The target was a DUF6678 family protein from Bacillaceae. Its binding site combined the start of the chain, including a helical stretch, with a strand and a long run of loop residues rich in aromatic and acidic side chains. The binder was a helical minibinder of 76 residues.

Target sequence: MEDYKIKVQQAINERQLSSIMNNTKWRGLQSAVKEEFPITPSFQVKFLLDDFSIPEDFGEENWYSGDWEEGLEPFFAVEWIRVNLKYTSSKGLLLEPEVTDYTDEFIKLLKRLKIPFLKEDNTIRIYGYVRSTDIFS

Starting binder: MSLLDKMKSPRAEEYFKEIGKELAKRNPKSNKELRKAFKEIVKKKYGGERLEIIFVLNLFYNNFIKEARKNGLKFV

This is the structural model for those sequences.
């Protein structure tokens, strides 16, 4: 564990990153999603030392691909997550599946928790580390 | 040698393959079942603290799932 932490800190220094999340904010988000949110949204996580996110290929699936109970750990290694807030309900009988969008509800939750975020086309991105906070303007 | 050190070692591919094969044998049908199976497999084969097992699963998830899919796992 200590060698892994050292490599994470080295990567942070080399990339000139600053932390914008902490354990309290990650745990707060984790708890709020589990206890308050109307659905369990899928998320993609990118750890600092990995070349690829988990899962690598995210945006075409509305399936649960993350675990809000334990899938964000270790918090100190999380570079960013992407959260999918659009649900497609299809039973195969109709031509038009029902789409429900939870983005506005999730943004309200993030604002209450004072968690910085970016709204991307169909997802919300939350950074653990950034080089510049200008991206939130 | 910790579990995390094993997964970063030159022998990591052997561990990914062995664990992926066992995951496929368990044939989990959900992410919750997959995570439970992973913890049981790793604890039995290698031991380790519960939190370190969770870290290893999260940090190397793609490696384990890739090997499990090679052995017939379909839910992911």

All structures and outcomes described here were computed, and none was measured experimentally.

In the starting model, binder helix 4 lay against target M1, Y4, F47, I54 and the E70–P74 loop. Helix 3 presented basic side chains to target D67 and E70, while helix 1 met the target's N-terminal region. At each step a script applied one or more swaps to the incumbent, the best design up to that point.

## Step 1: S2M, R35N, N58H, N62W

Binder S2 grazed target M1, and R35 on helix 3 formed salt bridges with target D67 and E70. On helix 4, N58 hydrogen-bonded to the target backbone at E70 and E73, and N62 did so at S53. The binder with these swaps was predicted to be a far weaker hit than the incumbent. It could not be placed reliably on the target. Lost polar anchors were a plausible cause, although no swap could be singled out.

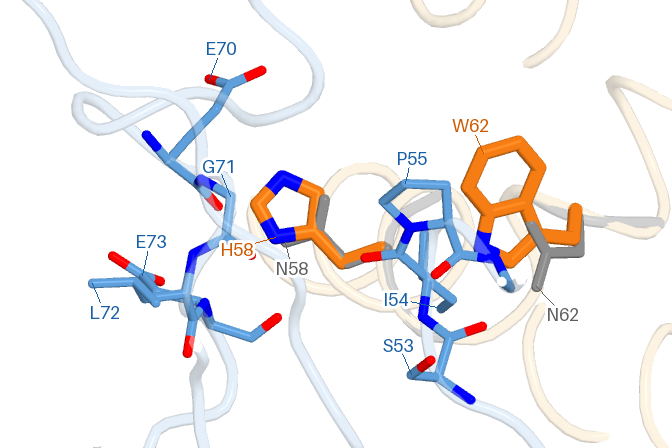
N58H and N62W, overlaid on the earlier pose near target S53, I54, E70 and E73, with old side chains gray, new ones orange and target residues blue. Throughout, dashed lines are the polar contacts of just the one model drawn; the description keeps to bonds found in a majority of the models.

## Step 2: K8N

Binder K8, on helix 1, rested against target K7, bringing like charges together. The modeled complex suggested that K8N greatly tightened binding, and the variant became the incumbent. N8 hydrogen-bonded to target K7 and packed against it and Y4. Elsewhere, binder D5 bonded to the backbone of target M1, R50 paired with target E70, and F60 reached target Y4. Exchanging charge repulsion for a neutral hydrogen-bonding partner probably explained the gain.

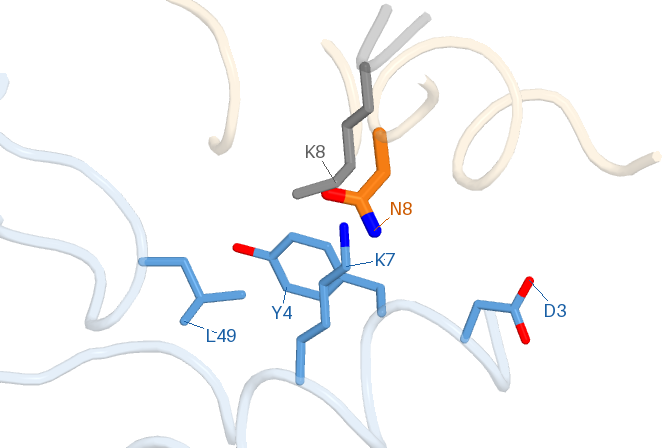
K8N beside target D3, Y4, K7 and L49.

## Step 3: F55L

The ring of binder F55, on helix 4, lay against target M1, E73 and P74. Compared with the incumbent, the computed outcome of F55L was strongly negative for binding. Leucine retained target E73 and P74 but lost M1, suggesting that the smaller side chain could not span the whole patch.

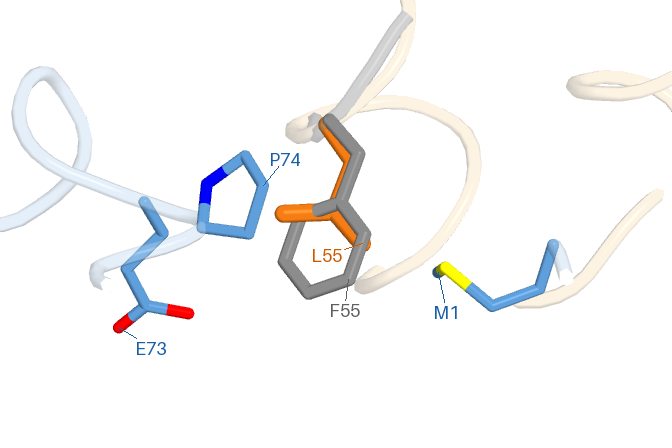
F55L with target M1, E73 and P74.

## Step 4: D5G, P28L, L57F, F75H

Binder D5, on helix 1, bonded to the backbone of target M1 but sat near the like-charged target D3. Loop residue P28 and helix 4 residue L57 had no persistent partner, while F75, in the binder's tail, touched target W63. Predicted binding after these swaps was stronger, and all four were carried forward.

L28 and H75 both packed against target W63, which also gained hydrogen bonds involving the backbone of binder K74 and H75. F57 reached target Y64, and G5 made no lasting contact. Better coverage of these aromatic residues and removal of an acidic clash may each have helped, but their contributions were not separated.

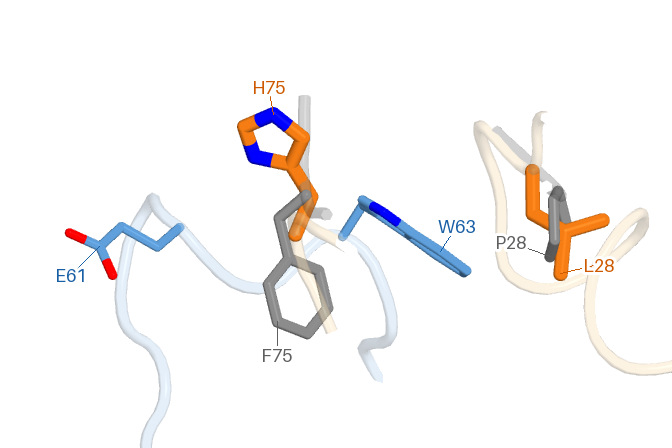
F75H and P28L near target E61 and W63.

## Step 5: L28I, R35I, R50N, F60P

Binder L28 touched target W63, and R35 engaged target Y64, D67 and E70. On helix 4, R50 paired with target E70 and F60 met target Y4. This variant was a much weaker predicted hit than the incumbent, and no dependable binding mode emerged. It removed positive charges facing the acidic loop and put proline into a helix, either of which could have been damaging.

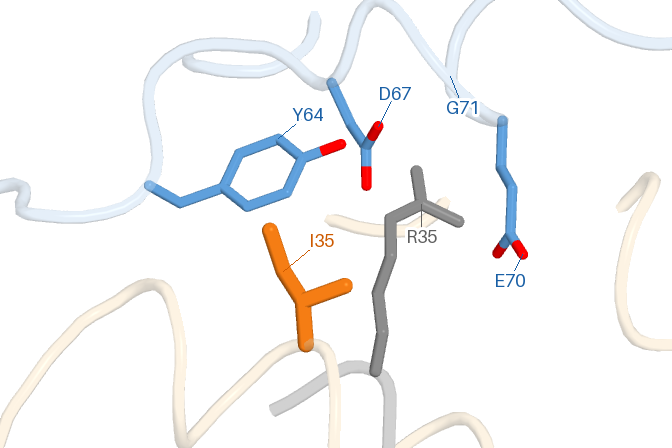
R35I superimposed on the earlier pose, with target Y64, D67 and E70.

## Step 6: F55L

In the updated incumbent, binder F55 still covered target M1, E73 and P74. Modeling indicated that F55L loosened binding sharply. Leucine again lost target M1, while binder R35 stopped packing against target E70 and the tail lost some backbone bonding to target W63. The contacts added in step 4 evidently did not make the ring dispensable.

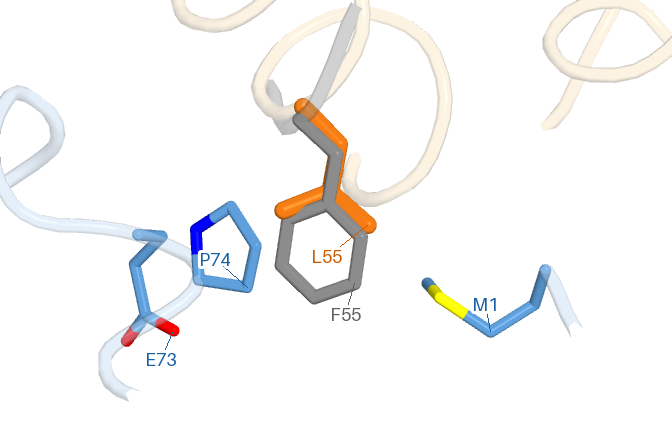
F55L against target M1, E73 and P74.

## Step 7: N8Y

Binder N8 touched and hydrogen-bonded to target K7. The computed effect of N8Y on binding was strongly unfavorable relative to the incumbent. Tyrosine leaned on target Y4 instead. Binder N62 traded its bond to target D50 for one to the S53 backbone, and R35 lost its bond to target Y64. Aromatic packing appeared to be a poor substitute for the amide's bond to target K7.

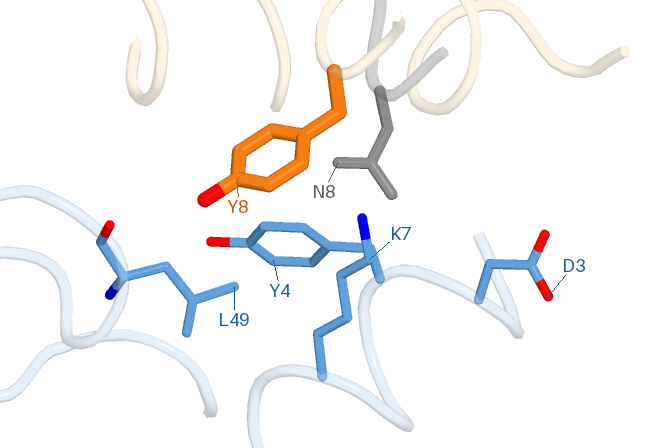
N8Y near target D3, Y4, K7 and L49.

## Step 8: N58S

Binder N58 sat against target F47 and G71 and bonded to the target backbone at E70 and E73. After N58S, predicted binding was far weaker, and the complex had no well-defined arrangement. Serine is also polar, but it is shorter and lacks the amide, so it probably could not bridge the same backbone groups.

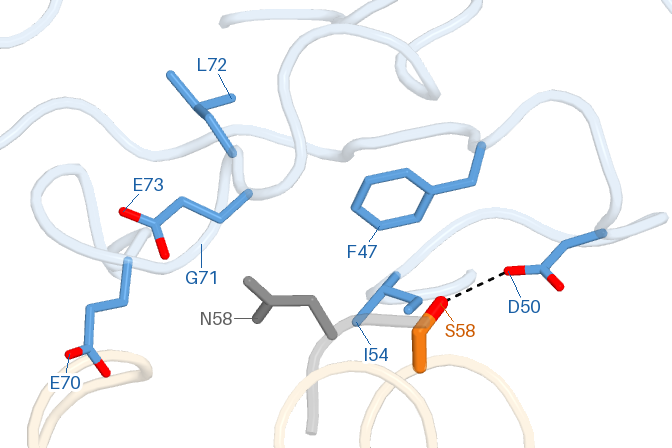
N58S among target F47, E70, G71 and E73.

## Step 9: N8E, L34Y, R35K, Y61I

Binder N8 bonded to target K7. On helix 3, L34 touched target W63 and R35 held target Y64, D67 and E70, while Y61 on helix 4 lay against target I54 and Y64. The resulting binder was modeled as a far weaker hit than the incumbent.

It shifted on the target, leaving E8 and Y34 without stable partners and I61 against target W63 and Y64. K35 retained only target D67. Lysine may have been unable to reproduce the broad bonding of arginine's guanidinium group, though the other swaps confounded that reading.

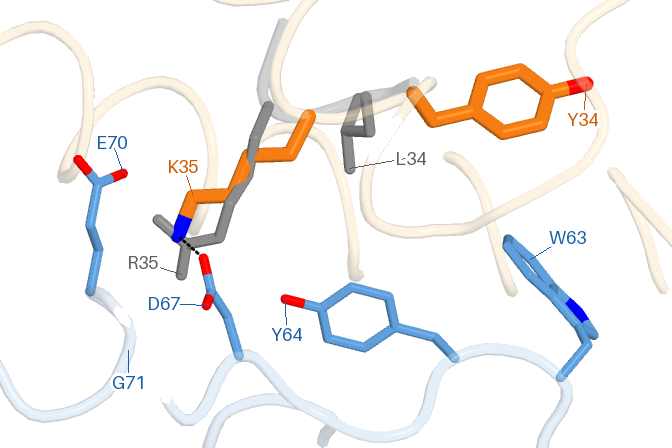
R35K and L34Y with target W63, Y64, D67 and E70.

## Step 10: K39R, L51V, L59F, K74V

Binder K39, on helix 3, formed a salt bridge with target E70, and K74 made a backbone hydrogen bond to target W63. On helix 4, L51 skimmed target E73 and L59 nestled among target Y4, F47 and P74. The model suggested that these swaps greatly loosened binding, and it gave no trustworthy placement. Phenylalanine may have crowded the space that leucine filled, but there were no reliable contacts to confirm this.

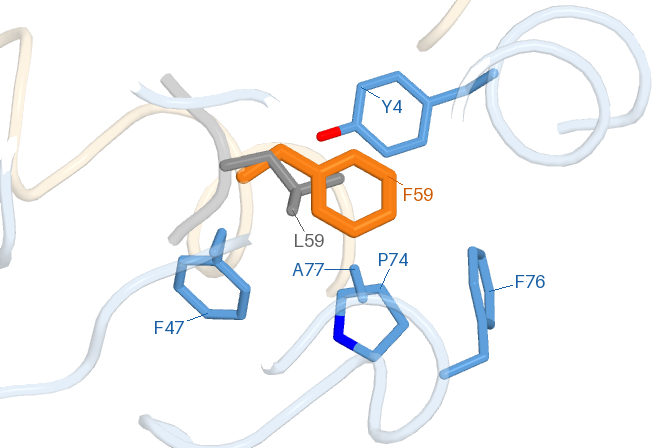
L59F overlaid on the earlier pose, among target Y4, F47 and P74.

## Step 11: N8R, N31K, L51E, F55L

Binder N8 bonded to target K7, N31 on helix 3 touched target Y64, L51 brushed target E73, and F55 covered target M1, E73 and P74. Against the incumbent, the computed result was heavily negative for binding.

R8 turned to form a salt bridge with target D50, K31 met target W63 and the S65 backbone, and E51 only grazed target M1. L55 touched target M1, Y4 and P74 but gave up E73. Because F55L had been harmful alone, it could have accounted for much of the loss.

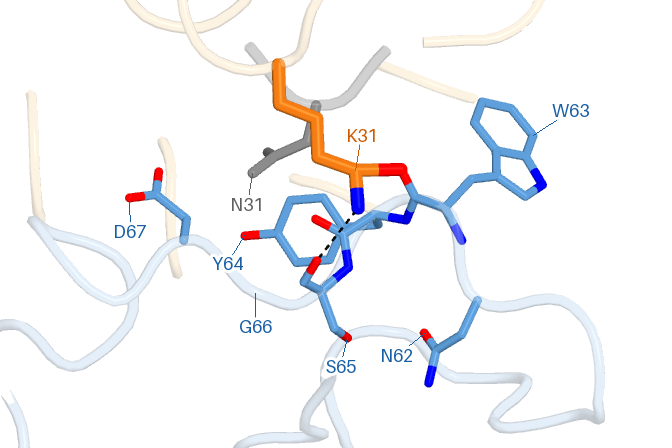
N31K beside target W63, Y64 and S65.

## Step 12: K39R, I54V, L59Y, K74R

Binder K39 and helix 4 residue I54 both contacted target E70. L59 sat against target Y4, F47 and P74, and K74 bonded to target W63. Binding after these swaps was expected to be much weaker, with no convincing docked arrangement. An aromatic residue at position 59 was again suspect, but K39R was also shared with step 10, so the cause remained unresolved.

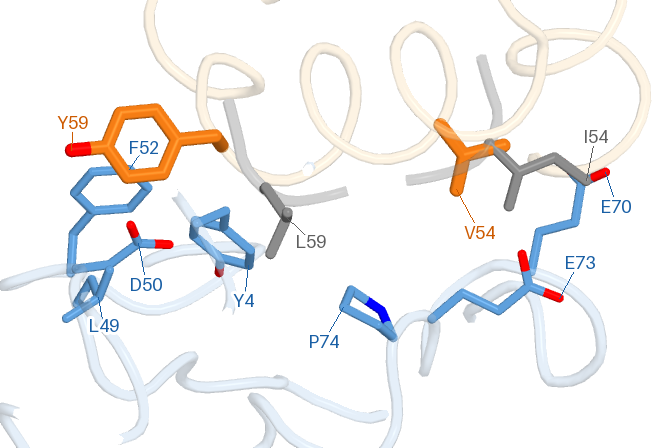
L59Y and I54V near target Y4, E70, E73 and P74.

## Step 13: R35W

Binder R35 formed salt bridges with target D67 and E70 and a hydrogen bond with target Y64. The binder with R35W was predicted to be a far weaker hit than the incumbent, and its position on the target was uncertain. This lone swap suggested that a bulky, neutral ring could not stand in for a flexible cation beside the acidic loop.

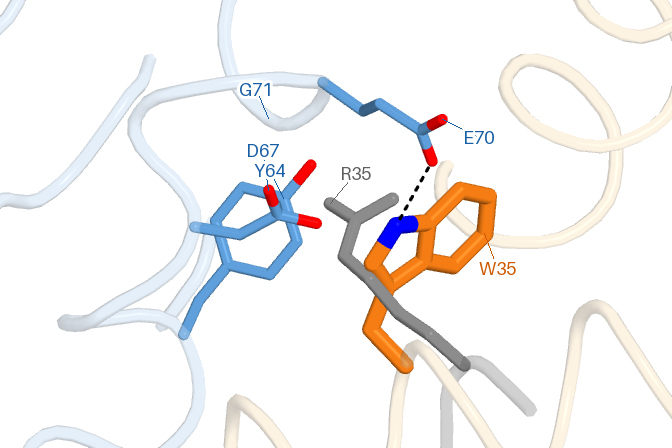
R35W with target Y64, D67, E70 and G71.

## Step 14: L28K, L34N, L59R, N62Q

Binder L28 and L34 both rested on target W63, and L59 occupied the patch formed by target Y4, F47 and P74. N62 bonded to target D50 and the F52 backbone. Modeling suggested that the swaps loosened binding severely, leaving no reliable pose. Replacing these leucines with polar or charged residues probably cost hydrophobic packing, although their individual effects were unknown.

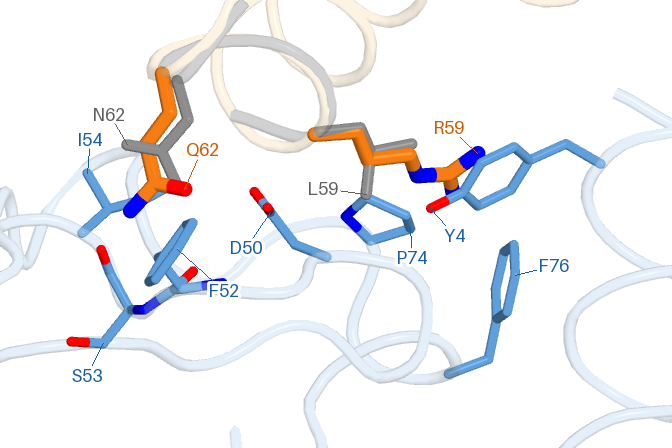
L59R and N62Q superimposed on the earlier pose, near target Y4, D50, F52 and P74.

## Step 15: N8Q

The side chain of binder N8 lay against target K7, to which the residue was hydrogen-bonded. The computed outcome of N8Q was essentially flat for binding, and the incumbent was retained. Glutamine kept a hydrogen bond to target K7 and touched target Y4, while binder L4 and F60 lost contact with that tyrosine. The position seemed to tolerate extra length when the neutral amide was preserved.

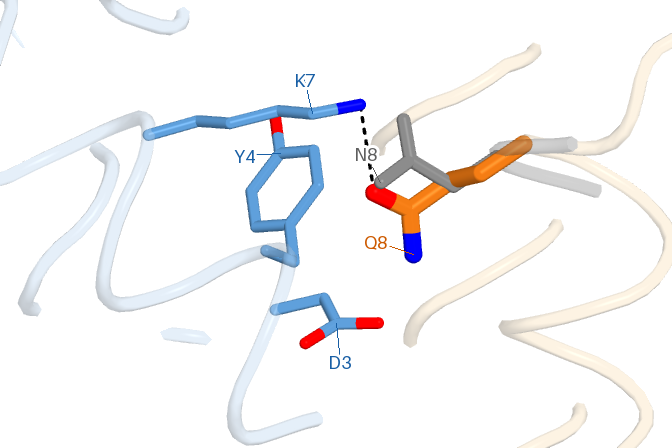
N8Q beside target D3, Y4 and K7.

## Step 16: N8L, L28V, K29W, N62R

Binder N8 bonded to target K7, L28 packed against target W63, its loop neighbor K29 grazed the same residue, and N62 bonded to target D50 and F52. Predicted binding after these swaps was far weaker.

L8 touched only target Y4, and neither V28 nor W29 held a steady contact. R62 packed against target F52 and formed a salt bridge with target E56. That new pairing apparently did not offset the contacts lost at target K7, W63 and Y64.

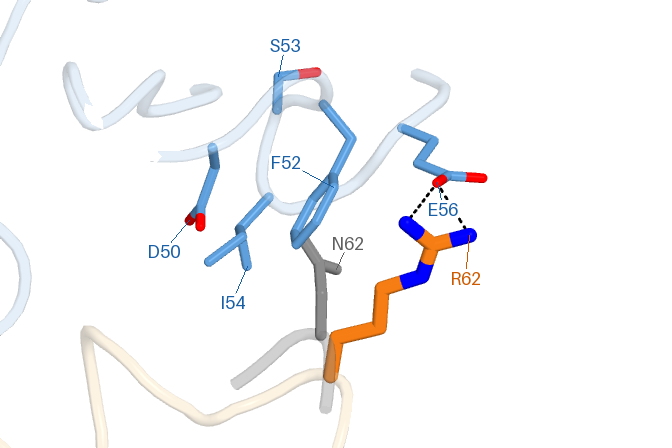
N62R with target D50, F52 and E56.

## Step 17: L4F, K29R, L51F, Y61R

Binder L4, on helix 1, touched target M1 and Y4, and Y61 lay against target I54 and Y64. K29 and L51 made only glancing contact with target W63 and E73, respectively. This binder was a weaker predicted hit than the incumbent.

F4 kept the same partners, R29 and F51 had no lasting ones, and R61 retained only target I54. Binder L34 also left target W63, and R35 lost its bond to target Y64. Thinner coverage of these aromatic residues may have explained the decline.

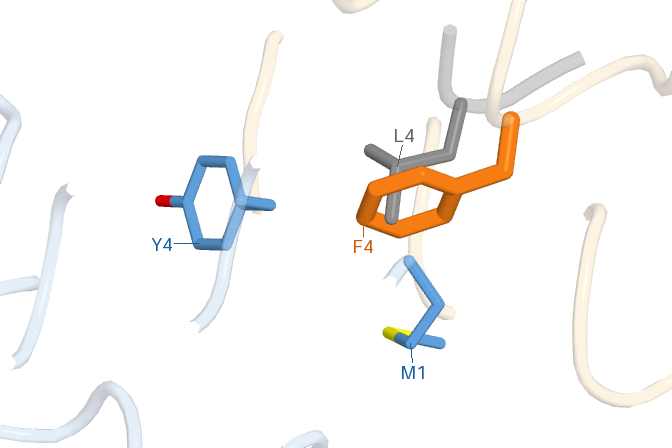
L4F against target M1 and Y4.

## The resulting design

The best design overall came from step 4 and carried K8N together with D5G, P28L, L57F and F75H. It was predicted to bind far better than the starting binder, and its interface was modeled with confidence.

Final binder: MSLLGKMNSPRAEEYFKEIGKELAKRNLKSNKELRKAFKEIVKKKYGGERLEIIFVFNLFYNNFIKEARKNGLKHV

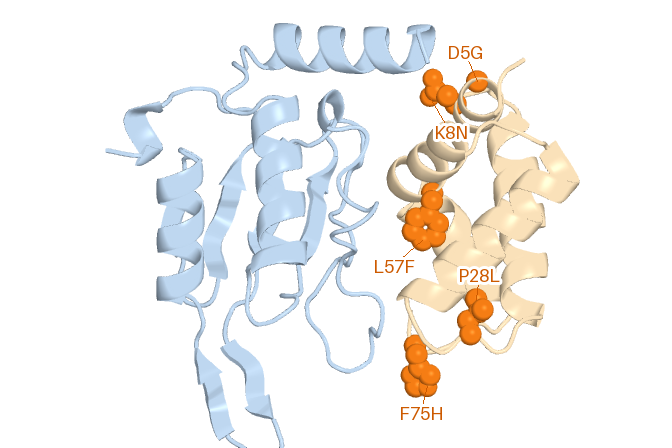
The whole final complex, with the target pale blue, the binder pale orange and side chains that differ from the start as orange spheres.

## What the predictions favored

Binder helix 4 carried the center of the interface. The predictions favored asparagine at position 58, bonding to the target backbone at E70 and E73, and phenylalanine at 55, spanning target M1, E73 and P74. On the flanks, they favored arginine at 35, facing target D67 and E70, and a neutral amide, asparagine or glutamine, at 8, facing target K7. Single swaps supported each of these preferences.

Other preferences rested on grouped swaps and were less certain. These included leucine at binder position 59 against target Y4, F47 and P74, basic residues at 39 and 50 near target E70, and asparagine at 62 beside target D50. The favored design also surrounded target W63 with binder L28, L34 and the tail around H75, and set binder F57 and Y61 against target Y64.

The models argued against shortening the side chains at binder positions 55 and 58, replacing arginine at 35, or placing a positive charge or an aromatic ring at 8. More tentatively, they disfavored bulkier or charged residues at 59 and swaps that uncovered target W63 or Y64.